# Side-chain swaps in a minibinder for a primase-like DNA-binding domain

The target is a primase-like DNA-binding domain-containing protein from Gammaproteobacteria, and the sequence used may be just one domain of it. The site spans a helical surface and the neighbouring loops and strands.

Target sequence: MLLNEFANPNDAKERLHKQQQSEEAKTIKRESDHLVDFCSYFDALDNPNGMLIGNLGIIPFNPRKYVYHAYIEYIRNTGLNNPLSLTQFGTSLSYAMNENGKQYMKKRYTAGIKTNLELNSNADKDWLPKAEDPT

Starting binder, 63 residues: SVDPDAYLARNGYDAADFYSTTAKLTDDQAIDLVFGEGGDYSDFELAVIDAIIRRRRELAALQ

The predicted pose of the binder on its target:
């Protein structure tokens, strides 16, 4: 499909390789940019006693308690499509926090995996729904 | 006799997506994603871990 612009085979092969490498880099950057931006809404605690990772099976939806719920809320409010799966999210979160200059930590508990993450005030300003919970 | 895919689903993971996304990770890295790091596992959890690792090896061999 994308090859119909090439005039001869050697030039076409070279341009295709460069285009493929560029498209792969752009895809990685786009996926990293949104998750890096999402992670800018978190402070990193010194210990993994912050928010739980969570998953979409947890009811009720609570973006102030579960990092993955917060991620879904962020996606809904930023107009992005096709959020990362829980697996993709979990495997990318440390990198995205490191790009914000912050260390990511997690620890296993009976209730689930707790992180060292805590929402900052910019999340309240930009995309979190208002909280009326006095806790 | 444990079903690793059912365990993954109960914890919010799509099993096919889990295996494909973690395929290049070590077994320890993949297990840590689901169970977290550094804990004493129950006998049931150890059986699930073994089943997940076995399934990862089966799927890797089909490539």
């Amino acid at each position: 499909m994308l090859l119909n612009e090439f005039a001869n085979p050697n030039d076409a092969k070279e341009r295709l390789h460069k285009q493929q490498q560029s498209e792969e880099a752009k895809t990685i950057k786009r996926e990293s940019d949104h998750l890096v931006d999402f992670c800018s809404y978190f402070d990193a605690l010194d210990n993994p006693n912050g928010m739980l990772i969570g998953n979409l099976g947890i009811i009720p939806f609570n973006p102030r308690k579960y990092v993955y719920h917060a991620y879904i809320e962020y996606i809904r409010n930023t107009g992005l499509n096709n959020p990362l799966s829980l697996t993709q999210f979990g495997t990318s979160l440390s990198y995205a926090m490191n790009e914000n200059g912050k260390q990511y930590m997690k620890k296993r508990y009976t209730a689930g995996i707790k992180t060292n993450l805590e929402l900052n005030s910019n999340a309240d300003k930009d995309w979190l729904p208002k909280a009326e919970d006095p806790t | 006799s444990v079903d690793p895919d059912a365990y993954l689903a109960r914890n919010g993971y799509d099993a096919a997506d889990f295996y494909s996304t973690t395929a290049k990770l070590t077994d320890d890295q993949a297990i840590d994603l689901v169970f977290g790091e550094g804990g004493d596992y129950s006998d049931f959890e150890l059986a699930v871990i073994d089943a997940i690792i076995r399934r990862r090896r089966e799927l890797a061999a089909l490539q």

All structures and outcomes here were predicted by computer, not measured.

At the start, the binder's Y13, T21 and L33 lay against the target's helical stretch of L86, T87, Q88, G90 and T91. Binder D17 and the N11 backbone hydrogen-bonded to target loop residues S85 and N55, respectively. Target R108, on a strand, met the binder's F35 backbone, Y41 and E45. Each step made one swap in the current lead, initially this starting design.

## Step 1: L33F

L33F was predicted to weaken binding greatly. The leucine, in the binder's third helix, had packed against target T87, G90 and T91, whereas the variant could not be placed with confidence. Glycine leaves a helix surface open to close packing, and a rigid ring may have fitted it poorly.

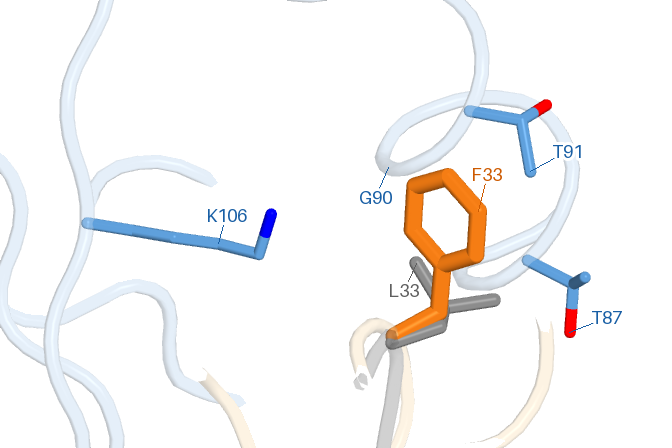
L33F near target T87, G90, T91 and K106, with the old side chain gray, the new one orange and target residues blue. These views use one predicted model apiece and draw its polar contacts as dashes; the text follows the consensus of the predictions, so the two can differ.

## Step 2: L33Y

With L33Y, the binder's predicted affinity fell far below the current lead's. Leucine's packing on target T87, G90 and T91 again gave way to an uncertain placement. Tyrosine's hydroxyl offered no rescue, suggesting that the aromatic shape was the difficulty.

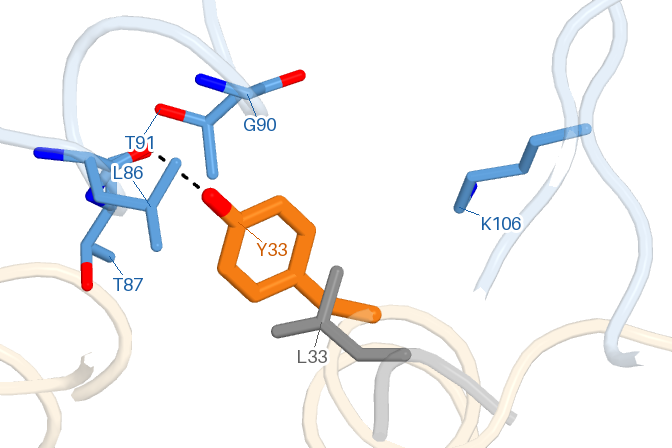
L33Y near target L86, T87, G90, T91 and K106.

## Step 3: F18T

F18T left predicted affinity greatly diminished. The phenylalanine, in the binder's second helix, had only grazed target T87, and the variant had no reliable docked position. So little contact could not explain the loss, though beta-branched threonine may have suited the helix poorly.

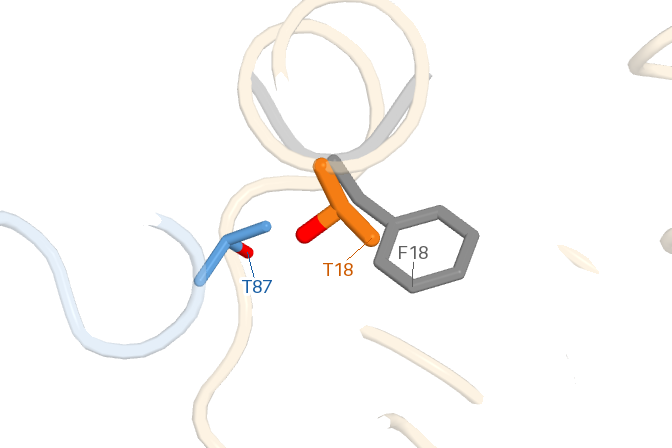
F18T near target T87, with the variant laid onto the earlier design's pose.

## Step 4: S42T

For S42T, the prediction was a gain of affinity. Neither serine nor threonine at this binder loop position kept in contact with the target, so any benefit was presumably indirect, perhaps through loop shape. S42T was carried forward in the current lead.

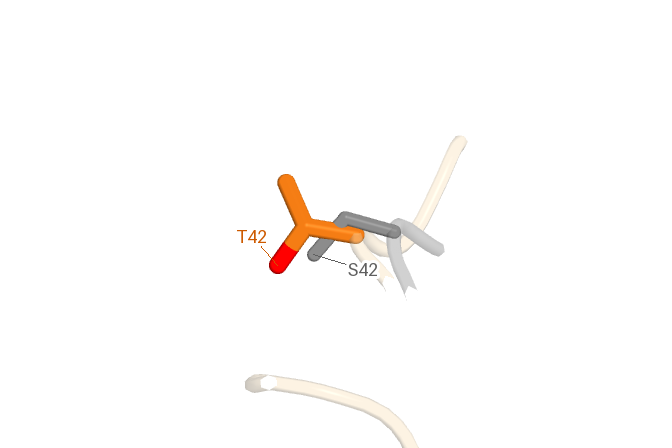
S42T, with no target residue close enough to draw.

## Step 5: G12F

For the G12F variant, predicted binding deteriorated. The binder's loop glycine had brushed target N55 and L86. Phenylalanine packed against target N55 and G57, but the hydrogen bond from the binder's N11 backbone to N55 disappeared. The added bulk may have cost the loop a conformation that glycine allowed.

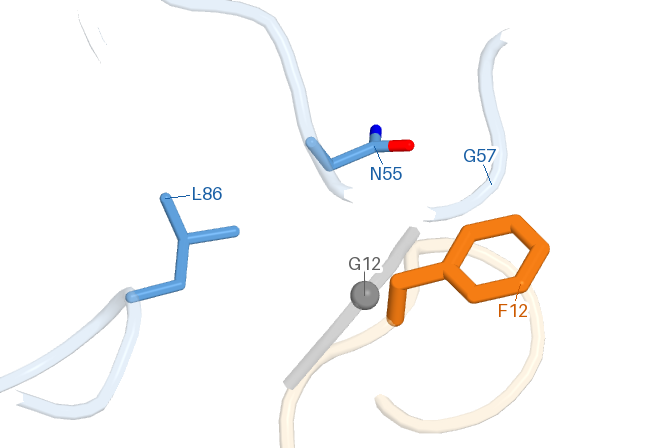
G12F near target N55, G57 and L86.

## Step 6: D32F

D32F weakened predicted binding sharply. Old and new residues alike, in the binder's third helix, made only glancing contact with target K106 and I113. The swap thus removed a negative charge near a lysine without adding real packing, a plausible reason for the loss.

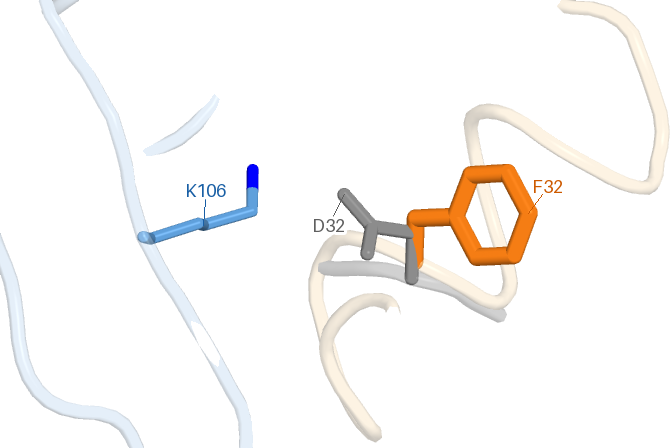
D32F near target K106.

## Step 7: G39E

With G39E, the binder was predicted to rank above the current lead. The loop glycine had skimmed target R108, while glutamate made no lasting target contact, and a backbone-to-backbone hydrogen bond between binder E37 and R108 was lost. These contacts did not explain the gain, although extra negative charge near the arginine may have helped. G39E joined S42T in the current lead.

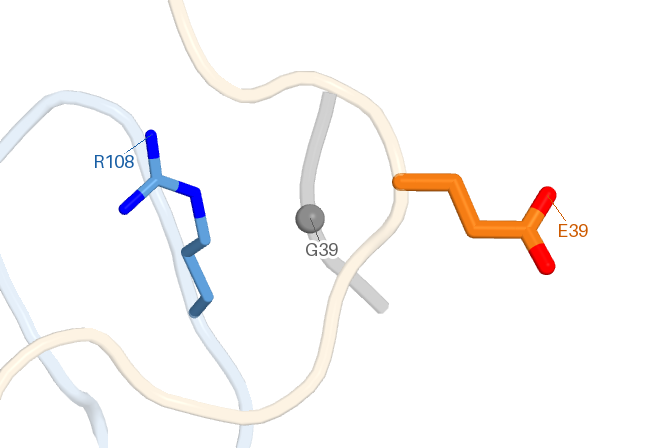
G39E near target R108.

## Step 8: D17Y

Under D17Y, computed affinity dropped far below the current lead's. The aspartate, in the binder's second helix, had hydrogen-bonded to target S85, and the tyrosine variant gave no trustworthy pose. A large ring was probably a poor substitute for a compact carboxylate accepting a bond from serine.

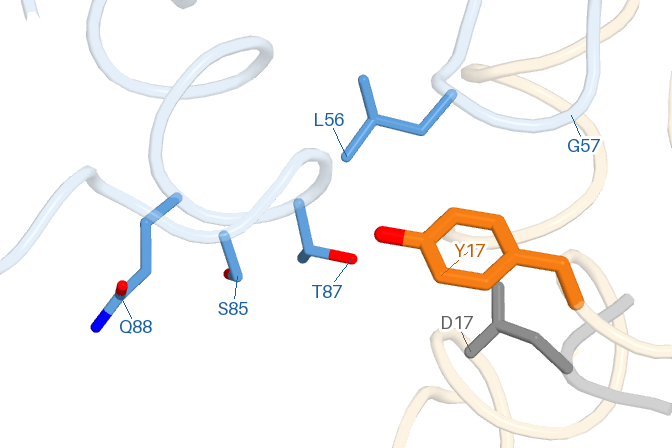
D17Y near target L56, G57, S85, T87 and Q88.

## Step 9: F18N

The predicted outcome of F18N was essentially no change in affinity. Where phenylalanine had hardly reached target T87, asparagine packed against it and formed a hydrogen bond. The ring was therefore dispensable in this design, and the earlier threonine result may have reflected threonine itself. The current lead kept F18.

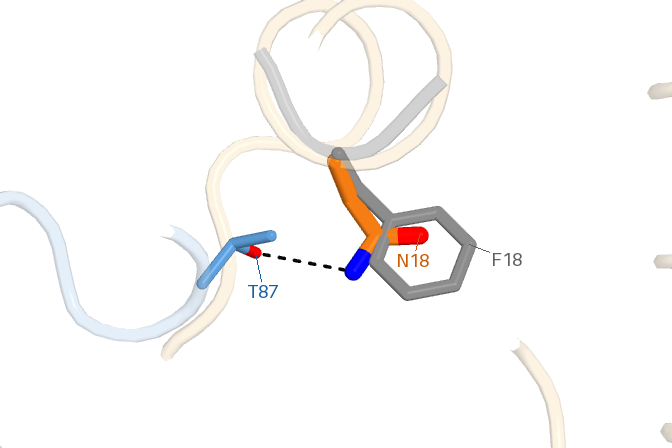
F18N near target T87.

## Step 10: P4F

For the P4F variant, modelled binding deteriorated severely. Neither residue, near the start of the binder's first helix, had a persistent target contact, so the interface offered no explanation. Proline often suits the first turn of a helix and may have supported the fold.

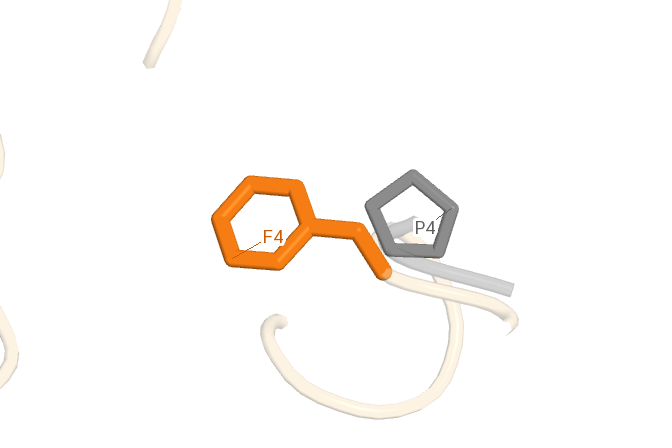
P4F, with no target residue close enough to draw.

## Step 11: E45R

E45R was predicted to weaken binding drastically. The glutamate, in the binder's fourth helix, had formed a salt bridge with target R108, whereas arginine found no stable partner on the target. R108 also lost its hydrogen bond to the binder's F35 backbone and its packing with Y41, bonding instead to binder N11 and the V34 backbone. The acid seemed to have held R108 in position.

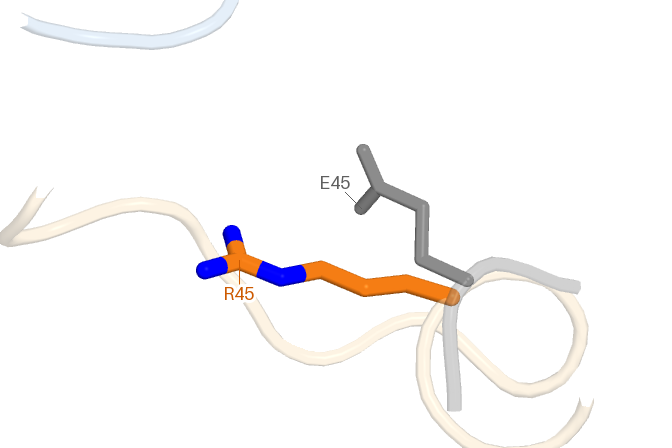
E45R, with the old binder laid onto the new pose and no target residue close enough to draw.

## Step 12: E45S

With E45S, the binder's expected affinity ranked far below the current lead's. Serine made no steady contact in place of the salt bridge, and target R108 again left binder F35 and Y41 for a hydrogen bond with N11. Because serine is neutral, losing the carboxylate appeared sufficient, even without charge repulsion.

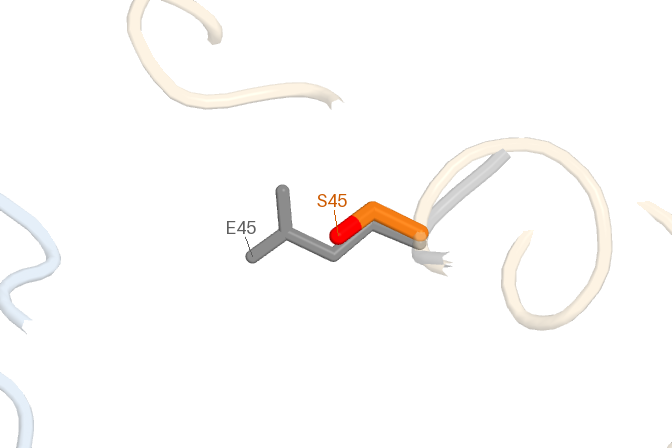
E45S, with the old binder laid onto the new pose and no target residue close enough to draw.

## Step 13: E37S

With E37S, predicted affinity was roughly retained. Glutamate and serine at this binder loop position both touched target R108 only lightly. Being near the arginine apparently did not make every acid important. The current lead kept E37.

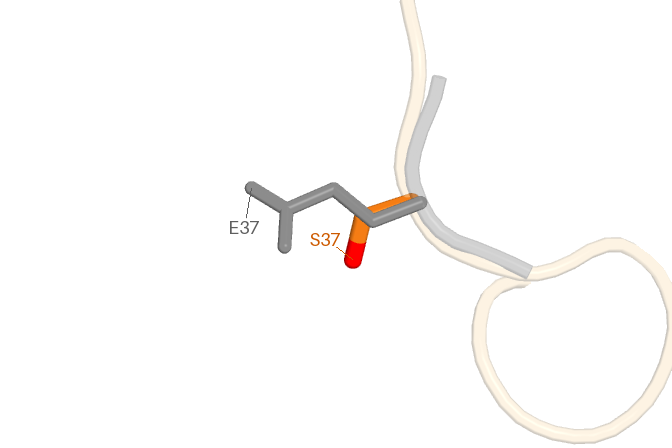
E37S, with no target residue close enough to draw.

## Step 14: E45K

For E45K, the prediction was a large loss of affinity. Lysine held no target contact, and R108 lost the salt bridge along with its links to binder F35 and Y41. It instead hydrogen-bonded to binder N11 and the V34 backbone and packed against E39, while the N11 backbone let go of target N55. As with arginine and serine, new contacts apparently could not replace those organized around the glutamate.

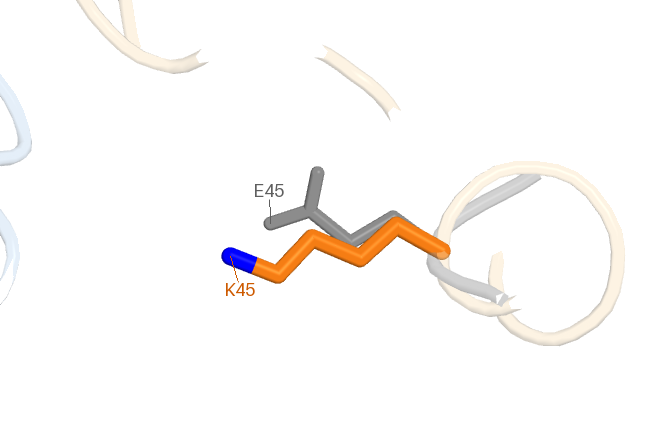
E45K, with the old binder laid onto the new pose and no target residue close enough to draw.

## Step 15: G12I

For the G12I variant, predicted binding deteriorated steeply. Glycine had sat lightly against target N55 and L86, and with isoleucine the binder's placement became uncertain. Together with G12F, this suggested that the loop needed glycine's small size or backbone freedom.

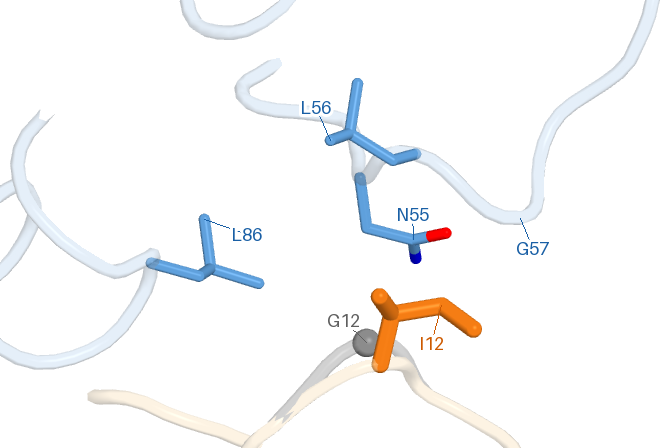
G12I near target N55, L56, G57 and L86, with the variant laid onto the earlier design's pose.

## Step 16: L33F

L33F, now made alongside S42T and G39E, greatly weakened predicted binding. This time the ring packed against target G90 and T91, but leucine's packing on T87 was gone. Phenylalanine seemed able to reach the helix without matching its contour.

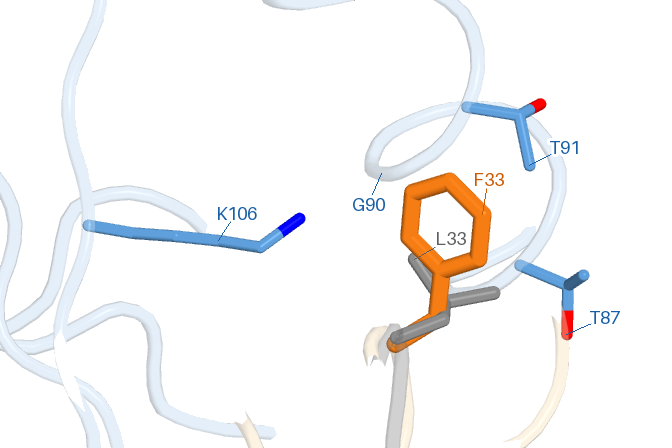
L33F near target T87, G90, T91 and K106.

## Step 17: L33A

With L33A, the binder was predicted to rank far below the current lead. Alanine only brushed target T91, K106 and I113, giving up the packing across T87, G90 and T91. With both smaller and larger residues faring badly, leucine's particular size and shape probably mattered.

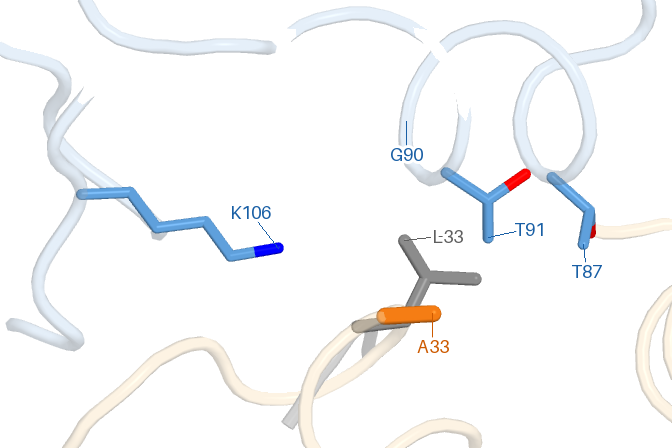
L33A near target T87, G90, T91 and K106.

## Step 18: N11H

N11H left computed affinity about level with the current lead's. Histidine, in the binder's first helix, preserved the hydrogen bond to target N55. That bond came from the backbone, which likely explained the tolerance. The current lead kept N11.

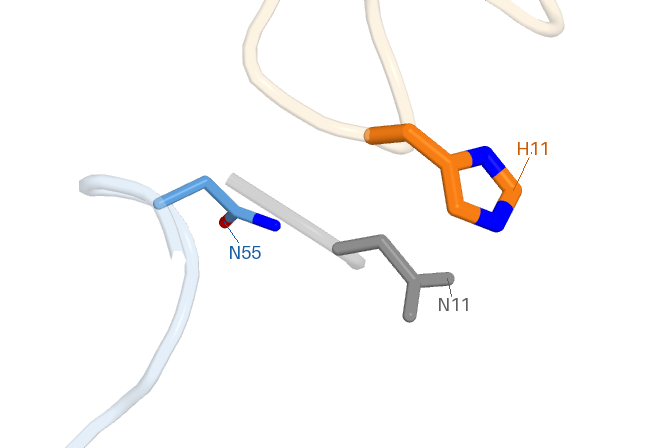
N11H near target N55.

## Step 19: D17S

The predicted outcome of D17S was a large loss of affinity. Serine merely grazed target S85 and T87, without aspartate's hydrogen bond to S85. Since neither serine nor tyrosine could stand in, the position seemed to need the carboxylate's reach and charge.

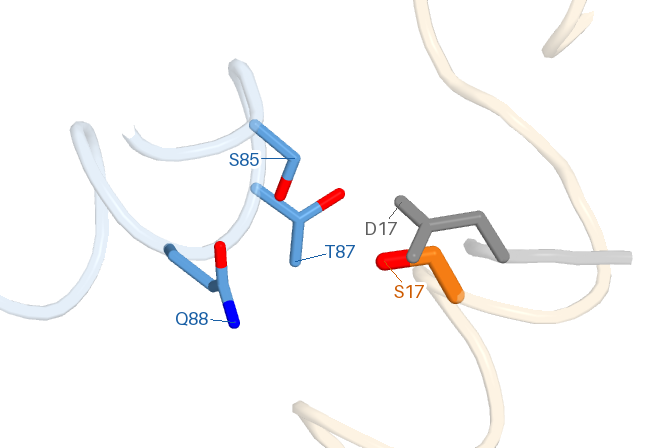
D17S near target S85, T87 and Q88.

## The final design

The best design overall carried S42T and G39E and was predicted to bind far better than the start.

Final sequence: SVDPDAYLARNGYDAADFYSTTAKLTDDQAIDLVFGEGEDYTDFELAVIDAIIRRRRELAALQ

Its confidently modelled interface retained the starting contacts and also showed salt bridges from binder D32 to target K106 and from binder D40 to target R108. Neither swapped residue held a steady target contact, so both probably acted indirectly.

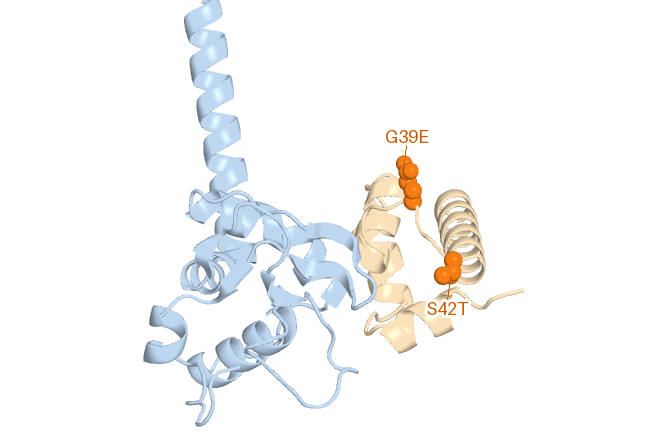
The whole final complex, with the target pale blue, the binder pale orange and side chains that differ from the start as orange spheres.

## What the target wants from a binder

On the target's helix, the predictions favored leucine at binder position 33 against T87, G90 and T91, over aromatic rings or alanine. Binder Y13 and T21 completed the packing across L86, T87 and Q88, but were never varied.

At the polar contacts, the predictions favored well-placed acids: binder E45 for target R108, D17 for S85 and D32 for K106. E45 appeared to keep R108 against the binder's F35 backbone and Y41, and neither a basic residue nor serine replaced it. Near target N55, they favored glycine at binder position 12 and an intact backbone hydrogen bond from position 11.

The predictions tolerated N11H, F18N and E37S, and disfavored F18T, P4F and bulky residues at position 12. Added contacts alone did not raise predicted affinity. The computed gains came from threonine at 42 and glutamate at 39, in the binder loop beside R108, with the central packing and charge pairs left in place.